Client: An arginine on a helix stands out at this site on the DUF6922 domain-containing protein from Capnocytophaga canis. How does my antibody Fv meet it?

The target is: MNKDYQIVDFFPNWMFWEYDVSKLSFKEDKKLIIERVLNHSTLENLPQNIAILERLYNKKYITKVAVNSKSIYGNENIEFIALRYNVSPKKFYRYINQFYE

The starting design is: VH: EVQLQESGPSLVKPSQTLSLTCSVTGDSISSLAWSWIRKFPGNKLEYMGYINLEESADYHPSLKSRISITRDTSKNQYYLQLNSVTTEDTATYYCASDMGKVWGAGTTVTVSS VL: DIVLTQSPATLSVTPGDSVSLSCRASQSVFWLLHWYQQKSHESPRLLIKYGSQLESGIPSRFSGSGSGTDFTLSINSVETEDFGMYFCQQLFDEQATFGGGTKLEIK

Modelled complex:
Amino acid sequence: MNKDYQIVDFFPNWMFWEYDVSKLSFKEDKKLIIERVLNHSTLENLPQNIAILERLYNKKYITKVAVNSKSIYGNENIEFIALRYNVSPKKFYRYINQFYE
Amino acid sequence: EVQLQESGPSLVKPSQTLSLTCSVTGDSISSLAWSWIRKFPGNKLEYMGYINLEESADYHPSLKSRISITRDTSKNQYYLQLNSVTTEDTATYYCASDMGKVWGAGTTVTVSS
Amino acid sequence: DIVLTQSPATLSVTPGDSVSLSCRASQSVFWLLHWYQQKSHESPRLLIKYGSQLESGIPSRFSGSGSGTDFTLSINSVETEDFGMYFCQQLFDEQATFGGGTKLEIK
Repeated sequence: MNKDYQIVDFFPNWMFWEYDVSKLSFKEDKKLIIERVLNHSTLENLPQNIAILERLYNKKYITKVAVNSKSIYGNENIEFIALRYNVSPKKFYRYINQFYE
Repeated sequence: EVQLQESGPSLVKPSQTLSLTCSVTGDSISSLAWSWIRKFPGNKLEYMGYINLEESADYHPSLKSRISITRDTSKNQYYLQLNSVTTEDTATYYCASDMGKVWGAGTTVTVSS
Repeated sequence: DIVLTQSPATLSVTPGDSVSLSCRASQSVFWLLHWYQQKSHESPRLLIKYGSQLESGIPSRFSGSGSGTDFTLSINSVETEDFGMYFCQQLFDEQATFGGGTKLEIK
């Protein structure tokens, strides 16, 4: 077993398709990793992928990245993330408010 | 193969601080989160908390006021400190890694006068 | 607080029997549920992760099913080394609550 884990041990390569994932660093690229995982998870996989992120990163930092990101789409994902971290879905840049009209 | 081993006192007096060490050896999961779990008499397990890659800790709410989990990467160790113990803290304490994939052997701590 | 209720508390079986162990959560934990085995004088051993994913090195006679609030660990044709305690754990919140356990014992 290697001493160090790689991103592909936890998350699929296609979430990072334009990068050489072997050169991404959990420490140096944490904002990118959080954004890609939160954006590209299906709703079915999102809870377990968030659990993995929380073992890697501080929960308050994950929340900060999520709320401040312009790269996280999908109301269902946003609603789950918002529920998990007890923030309003309306704080997310890409949240589409269903109550208009 | 990654191995975890708990060490520390087997007997602690009430009101004192319990301090335990988890030593990590072998093929390591060195970048991952590390946790403490305890098993009470009667086979009840309690997740106590973890320390993650960034040395940020998160704790069971009932323990938050008296628990500290820290690590020393130079020694490949992480630590549990539990303040103000009572007899109800008597348990077998385990360290574990990577969402429960690897567990230490456990160390039994008795809190008694 | 999320409560995990395991049933039955004790299950007495003969080797070769097939069994199912239940874990019920007081609210949805989605798929964030692990199953562990703990034999006498041993540390817990991860069997099933995320409701249904068999951990590497665990025999295929073990399987997990369910999501949300109702989860099942199944053992097809119990072997003598399978006797011991079985625990579920939810991973949805910071309490990471364990169930009370099911003791699997020889009849």

Consultant: Every structure and binding effect here is predicted, and none is measured. Numbering runs sequentially along each chain; I mark antibody residues heavy or light, and unmarked ones are the target's. Your arginine is R55, which touches heavy A33, N52 and M99. The light chain's first loop rests on P47 and Q48.

Client: What happens with heavy N52D/S56D, in CDR-H2?

Consultant: It ranks lower than the start. Heavy N52 lies against R55 and hydrogen-bonds to the Y57 backbone, while heavy S56 bonds to N58. Aspartates remove side-chain donors and add negative charge to an already acidic loop. That may be the cost, but the mutant has no reliable pose to inspect.

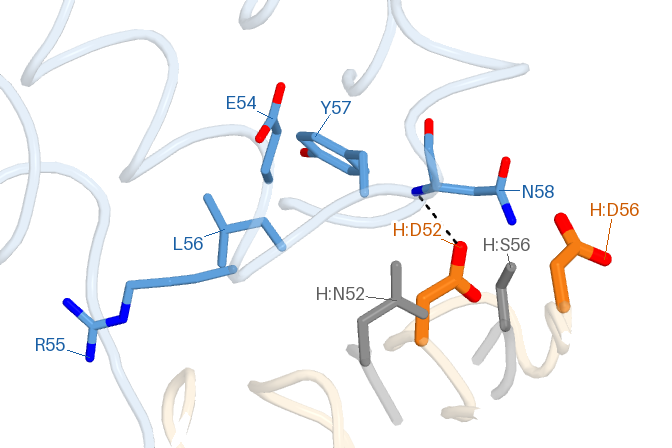
Heavy N52D/S56D near target E54 through N58, with old side chains gray, new ones orange and target residues blue. Each close-up shows one of several predicted models, with close polar atoms joined by dashes; the text goes by what most predictions agree on, which may be fewer bonds.

Client: And two tryptophans, heavy A33W/E54W?

Consultant: This also ranks lower, and its placement is uncertain. The small heavy A33 in CDR-H1 fits against R55, and heavy E54 in CDR-H2 forms a salt bridge with K30. Crowding the arginine or losing the charge pair could each be responsible.

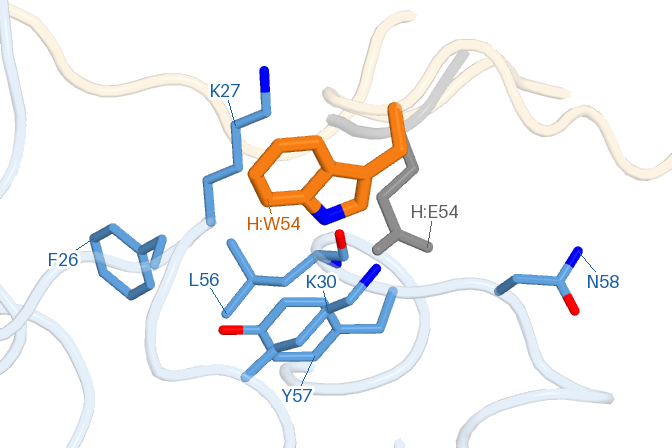
Heavy E54W, laid onto the earlier pose, near target F26, K27, K30 and Y57.

Client: Heavy Y50F only removes a hydroxyl. Does that matter?

Consultant: The mutant ranks lower. Heavy Y50, in CDR-H2, leans on target E54 and hydrogen-bonds to its backbone. Phenylalanine cannot make that bond, and no dependable pose emerges, suggesting that the hydroxyl helps anchor the starting arrangement.

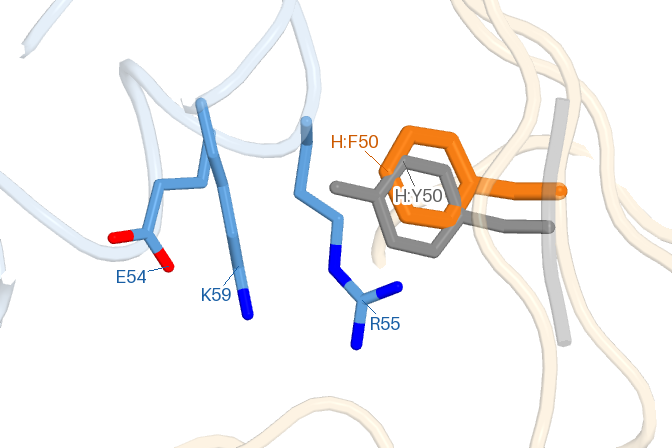
Heavy Y50F beside target E54, R55 and K59.

Client: What about heavy L32A, in CDR-H1?

Consultant: It ranks lower. The leucine reaches the rings of Y5 and F10, and alanine is probably too short to cover them, although the mutant's pose is too uncertain to confirm that.

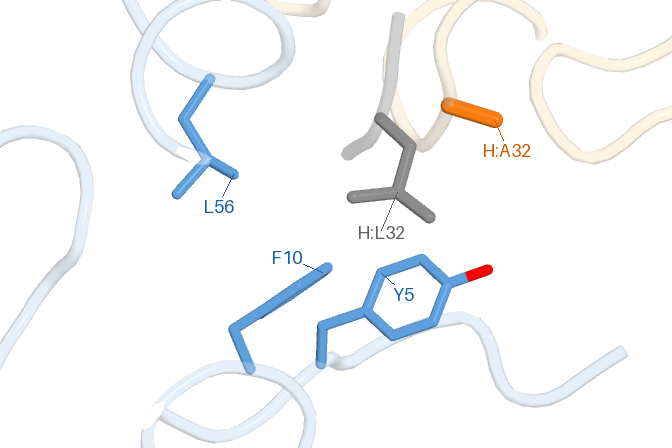
Heavy L32A with target Y5, F10 and L56.

Client: How does heavy S56T fare?

Consultant: It ranks about level, so the start remains the working design. Threonine only grazes N58, losing serine's hydrogen bond, while the backbone of heavy S31 gains one to Y5. The two changes may offset each other.

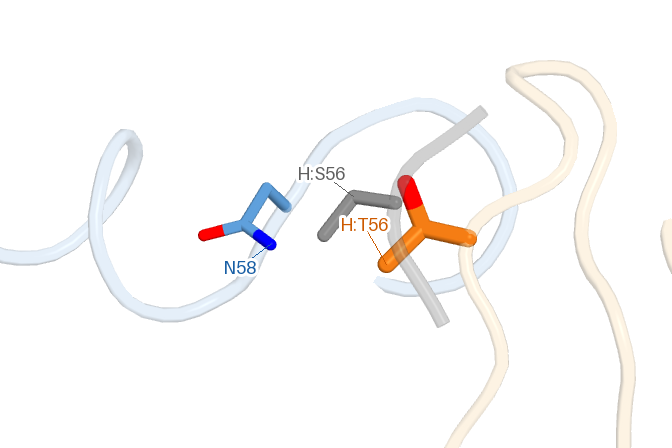
Heavy S56T next to target N58.

Client: And heavy S28D/Y50I?

Consultant: That pair ranks lower, without a trustworthy pose. Heavy S28 in CDR-H1 only brushes N2, whereas isoleucine at heavy 50 removes both the ring and the hydroxyl that meet target E54. Given the phenylalanine result, I suspect the lost tyrosine, though the aspartate may contribute.

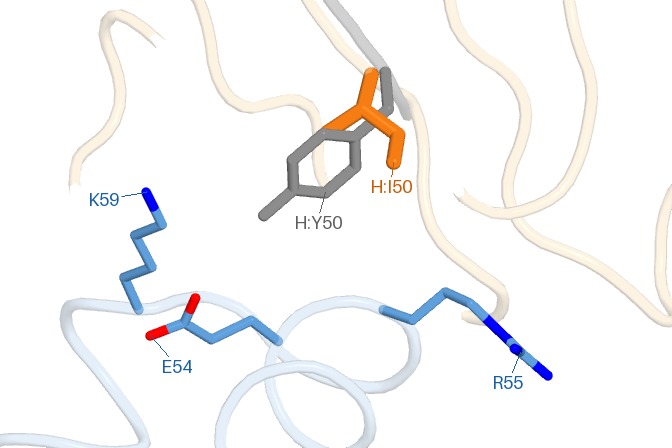
Heavy Y50I near target E54, R55 and K59.

Client: What does heavy S31R/N52L do?

Consultant: It ranks lower and cannot be placed with confidence. Heavy S31 has no lasting contact to lose, but arginine adds bulk and charge. Leucine at heavy 52 cannot reproduce the amide's bond to the Y57 backbone. Either could matter.

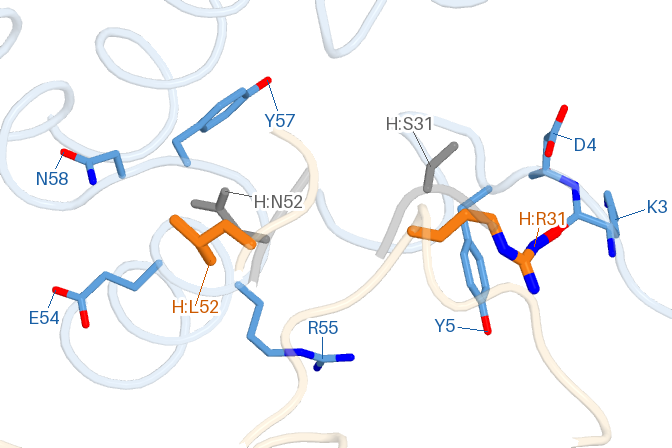
Heavy S31R/N52L with target residues including D4, Y5, R55 and Y57.

Client: How about light W31K/E94T?

Consultant: It ranks far higher and becomes the working design. In CDR-L1, the tryptophan rests on P47; the lysine instead lies along Q48 and bonds to it through its own backbone. In CDR-L3, light 94 trades glancing contacts with K59 and R84 for one with R55.

The whole antibody shifts. Heavy V2 reaches D4 and Y5, and heavy S30 bonds to K27, while the heavy N52 bond to Y57 and the heavy D58 salt bridge to K59 disappear. Shedding a bulky ring, a negative charge or both may permit this new seating, but neither substitution can take the credit alone.

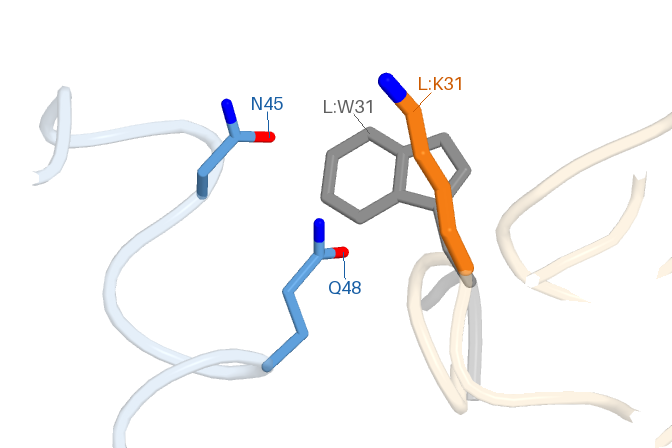
Light W31K near target N45 and Q48, with the old binder laid onto the new pose.

Client: From there, what about heavy K101D/light K31N?

Consultant: It ranks lower than the working design. Heavy K101, in CDR-H3, bonds to the D4 backbone and pairs with D9; aspartate holds no steady contact with this acidic patch. Light N31 bonds to the E44 backbone in place of Q48. The pose moves, and the contacts gained by heavy V2 and S30 go. Both substitutions give up an attachment, so the cause could be either.

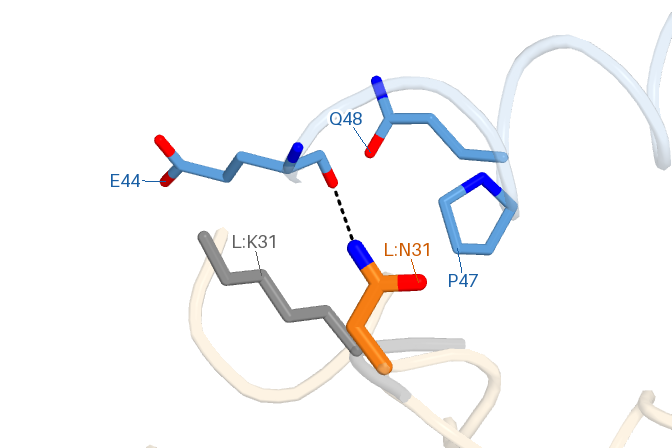
Light K31N near target E44, P47 and Q48, with the old binder laid onto the new pose.

Client: And heavy N52T/light F30W?

Consultant: This one ranks far lower. In the working design, heavy N52 touches L56 and hydrogen-bonds to N58; threonine touches R55 and L56 but lacks the bond. Light W30 keeps P47 and adds F80, and light F92 reaches R84. The antibody shifts, again losing the hold of heavy V2 and S30 on target D4, Y5 and K27. The added contacts apparently do not repay those losses.

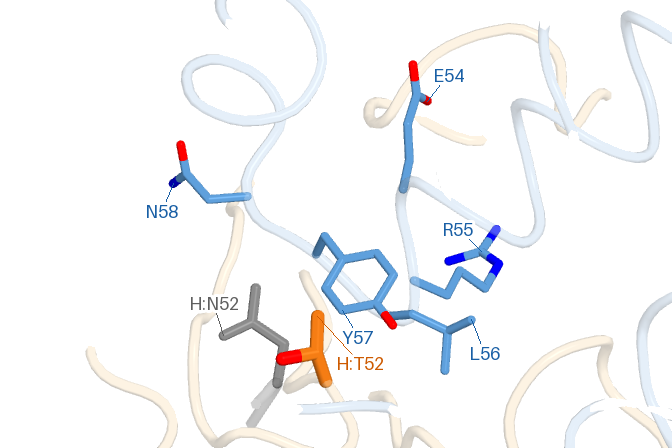
Heavy N52T beside target E54 through N58.

Client: Where does heavy S56D/light K31E land?

Consultant: Lower in the ranking. Heavy D56 still bonds to N58 and now presses against it, but heavy N52 and heavy E54 lose their bonds to that residue. Light E31 keeps the backbone bond to Q48 without the lysine's packing. The disturbed N58 network and the thinner Q48 contact are both plausible causes.

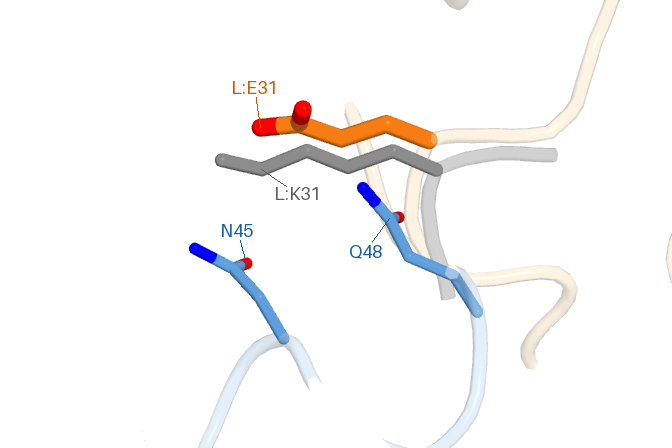
Light K31E with target N45 and Q48.

Client: What does heavy M99F do in CDR-H3?

Consultant: It ranks higher and is carried into the working design. Methionine touches F10 and I52; phenylalanine keeps both and reaches Y5, R55 and L56 too. A broad, rigid ring seems to fill this largely hydrophobic hollow better than a slender chain. The backbones of heavy D98 and K101 also gain bonds to Y5, although heavy V2 leaves Y5 and light Y50 loses a bond to the D9 backbone.

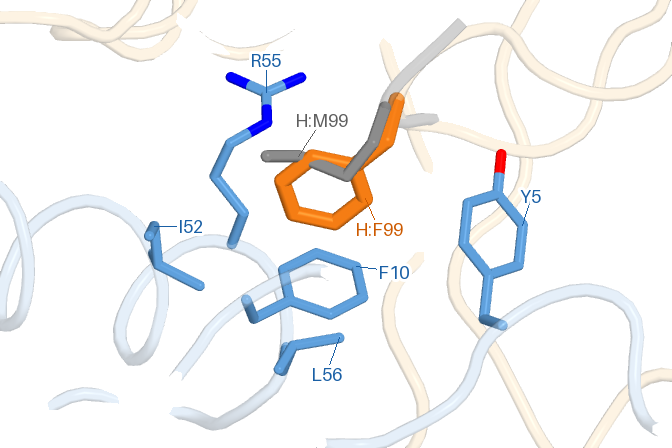
Heavy M99F among target Y5, F10, I52, R55 and L56.

Client: And a charge reversal, heavy K101E?

Consultant: The ranking hardly moves, and lysine stays. Glutamate gives up D4 but still touches and hydrogen-bonds to Y5. Heavy V2 loses its bond to D4, and heavy D27 comes close to that like charge. A positive charge at heavy 101 thus looks dispensable here, perhaps because glutamate, unlike the earlier aspartate, stays in contact.

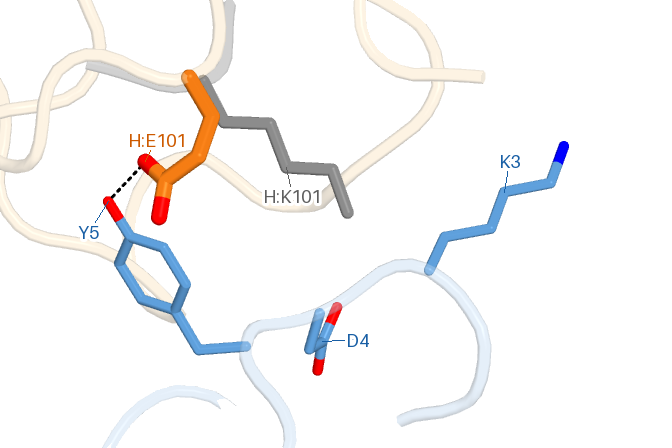
Heavy K101E near target K3, D4 and Y5.

Client: What about light S52D, in CDR-L2?

Consultant: It ranks about the same and is not kept. Neither side chain holds on to the target, which probably explains the indifference. Heavy F99 loses touch with Y5, and heavy V102 with D4, at no evident cost.

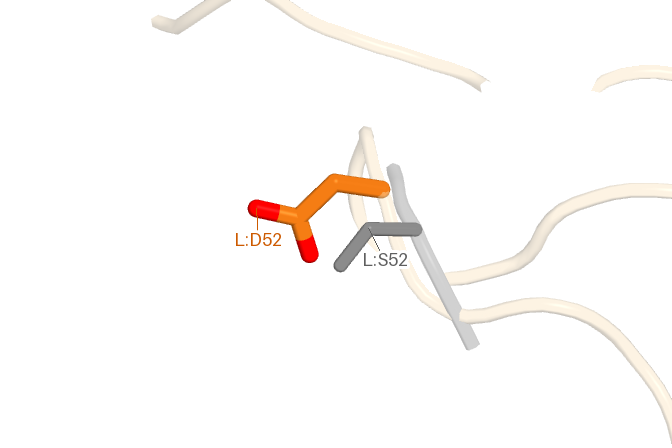
Light S52D, with no target residue close enough to draw.

Client: How does heavy S30Q/S31I compare?

Consultant: It ranks far lower. Heavy S30 sits against K27 and hydrogen-bonds to it, whereas glutamine merely skims K3 and Y5. Isoleucine at heavy 31 loses the serine's faint contact with F26 and K27. The pose shifts, taking heavy V2 off D4 and heavy L32 off Y5. This stretch of CDR-H1 may lack room for larger side chains at one or both positions.

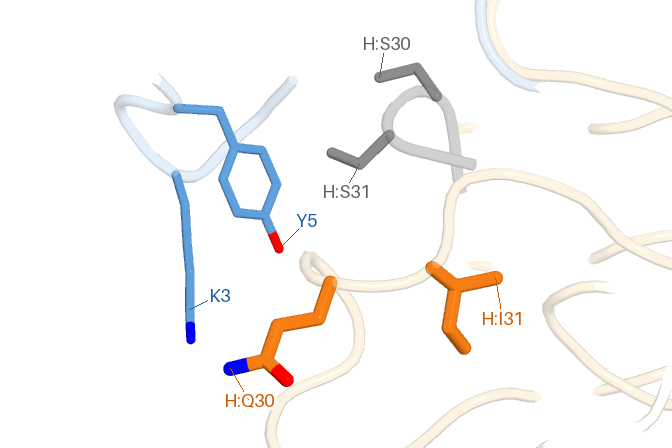
Heavy S30Q/S31I near target K3 and Y5, with the old binder laid onto the new pose.

Client: And heavy N52Y by itself?

Consultant: It too ranks far lower. Tyrosine lies against Y57 and N58, giving up asparagine's L56 contact and N58 bond. Its neighbor, heavy L53, loses K27 and a backbone-to-backbone bond with L56, though heavy Y50 regains its bond to target E54. I infer that a small, neutral amide lets the loop sit close, which fits the lower rank of every mutant replacing it.

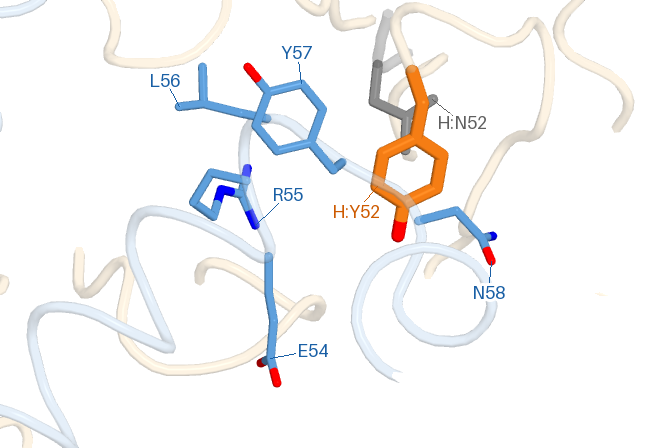
Heavy N52Y with target E54 through N58.

Client: What comes of light D93S, in CDR-L3?

Consultant: Its rank is essentially unchanged, so aspartate stays. Both residues bond to R55 through their backbone, which presumably makes the side chain secondary. Nearby, heavy V102 moves from D4 to Y5 as heavy D98 and F99 lose their contacts with that tyrosine.

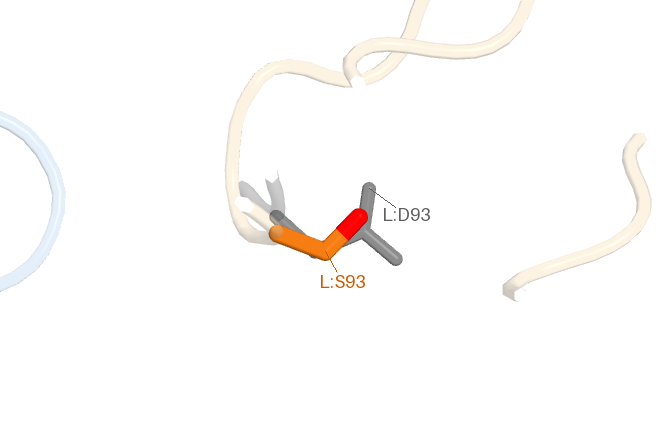
Light D93S, with no target residue near enough to be shown.

Client: And heavy L32N?

Consultant: It ranks about even and is not adopted. Asparagine keeps leucine's contact with Y5 and adds a hydrogen bond to D4, while heavy S97 and D98 lose bonds to Y5. Reach may matter more here than hydrophobicity, though the alanine result belongs to the starting design and its different pose.

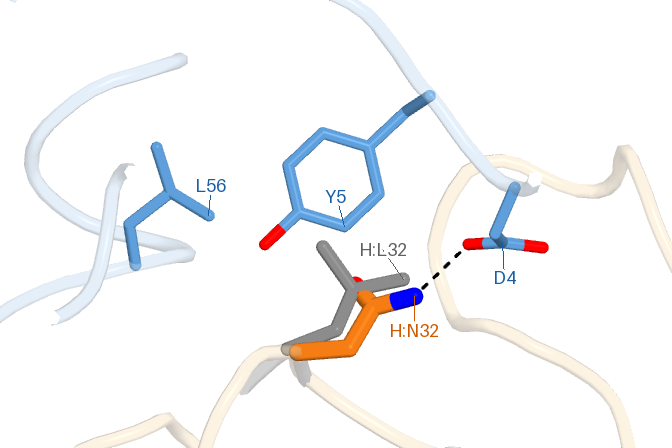
Heavy L32N beside target D4, Y5 and L56.

Client: Which design is best overall?

Consultant: The one carrying light W31K/E94T and heavy M99F. It ranks far higher than the start, with moderate confidence in its predicted interface.

Its sequence is: VH: EVQLQESGPSLVKPSQTLSLTCSVTGDSISSLAWSWIRKFPGNKLEYMGYINLEESADYHPSLKSRISITRDTSKNQYYLQLNSVTTEDTATYYCASDFGKVWGAGTTVTVSS VL: DIVLTQSPATLSVTPGDSVSLSCRASQSVFKLLHWYQQKSHESPRLLIKYGSQLESGIPSRFSGSGSGTDFTLSINSVETEDFGMYFCQQLFDTQATFGGGTKLEIK

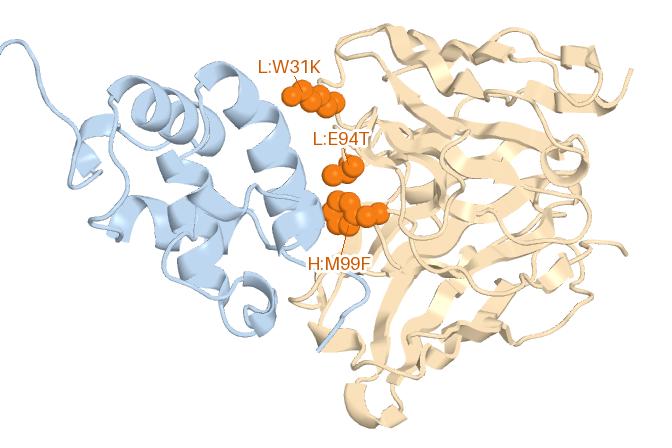
The whole final complex, with the target pale blue, the binder pale orange, and the side chains of light W31K/E94T and heavy M99F as orange spheres.

Client: So what does this target want from a binder?

Consultant: The predictions favor phenylalanine at heavy 99, set among Y5, F10, I52, R55 and L56. R55 is further held by a salt bridge from heavy D98, packing from heavy Y50 and light L91, and hydrogen bonds from heavy Y47 and the light 93 backbone. On one flank they favor asparagine at heavy 52 bonding to N58, with heavy L53 against L56, heavy E54 paired with K30 and a small, polar heavy S30 at K27. Heavy V2 and CDR-H3 cover D4 and Y5, and light K49 pairs with D9. Lysine at light 31, beside Q48, is favored together with threonine at light 94.

There is some latitude at light 52 and 93, and at heavy 32 and 101 for side chains that still reach Y5. The predictions argue against replacing heavy N52, enlarging heavy 30 and 31 together, or, at least in the starting pose, removing the heavy Y50 hydroxyl or trimming heavy L32 to alanine. They also disfavor gaining contact with F80 and R84 at the expense of D4, Y5 and K27.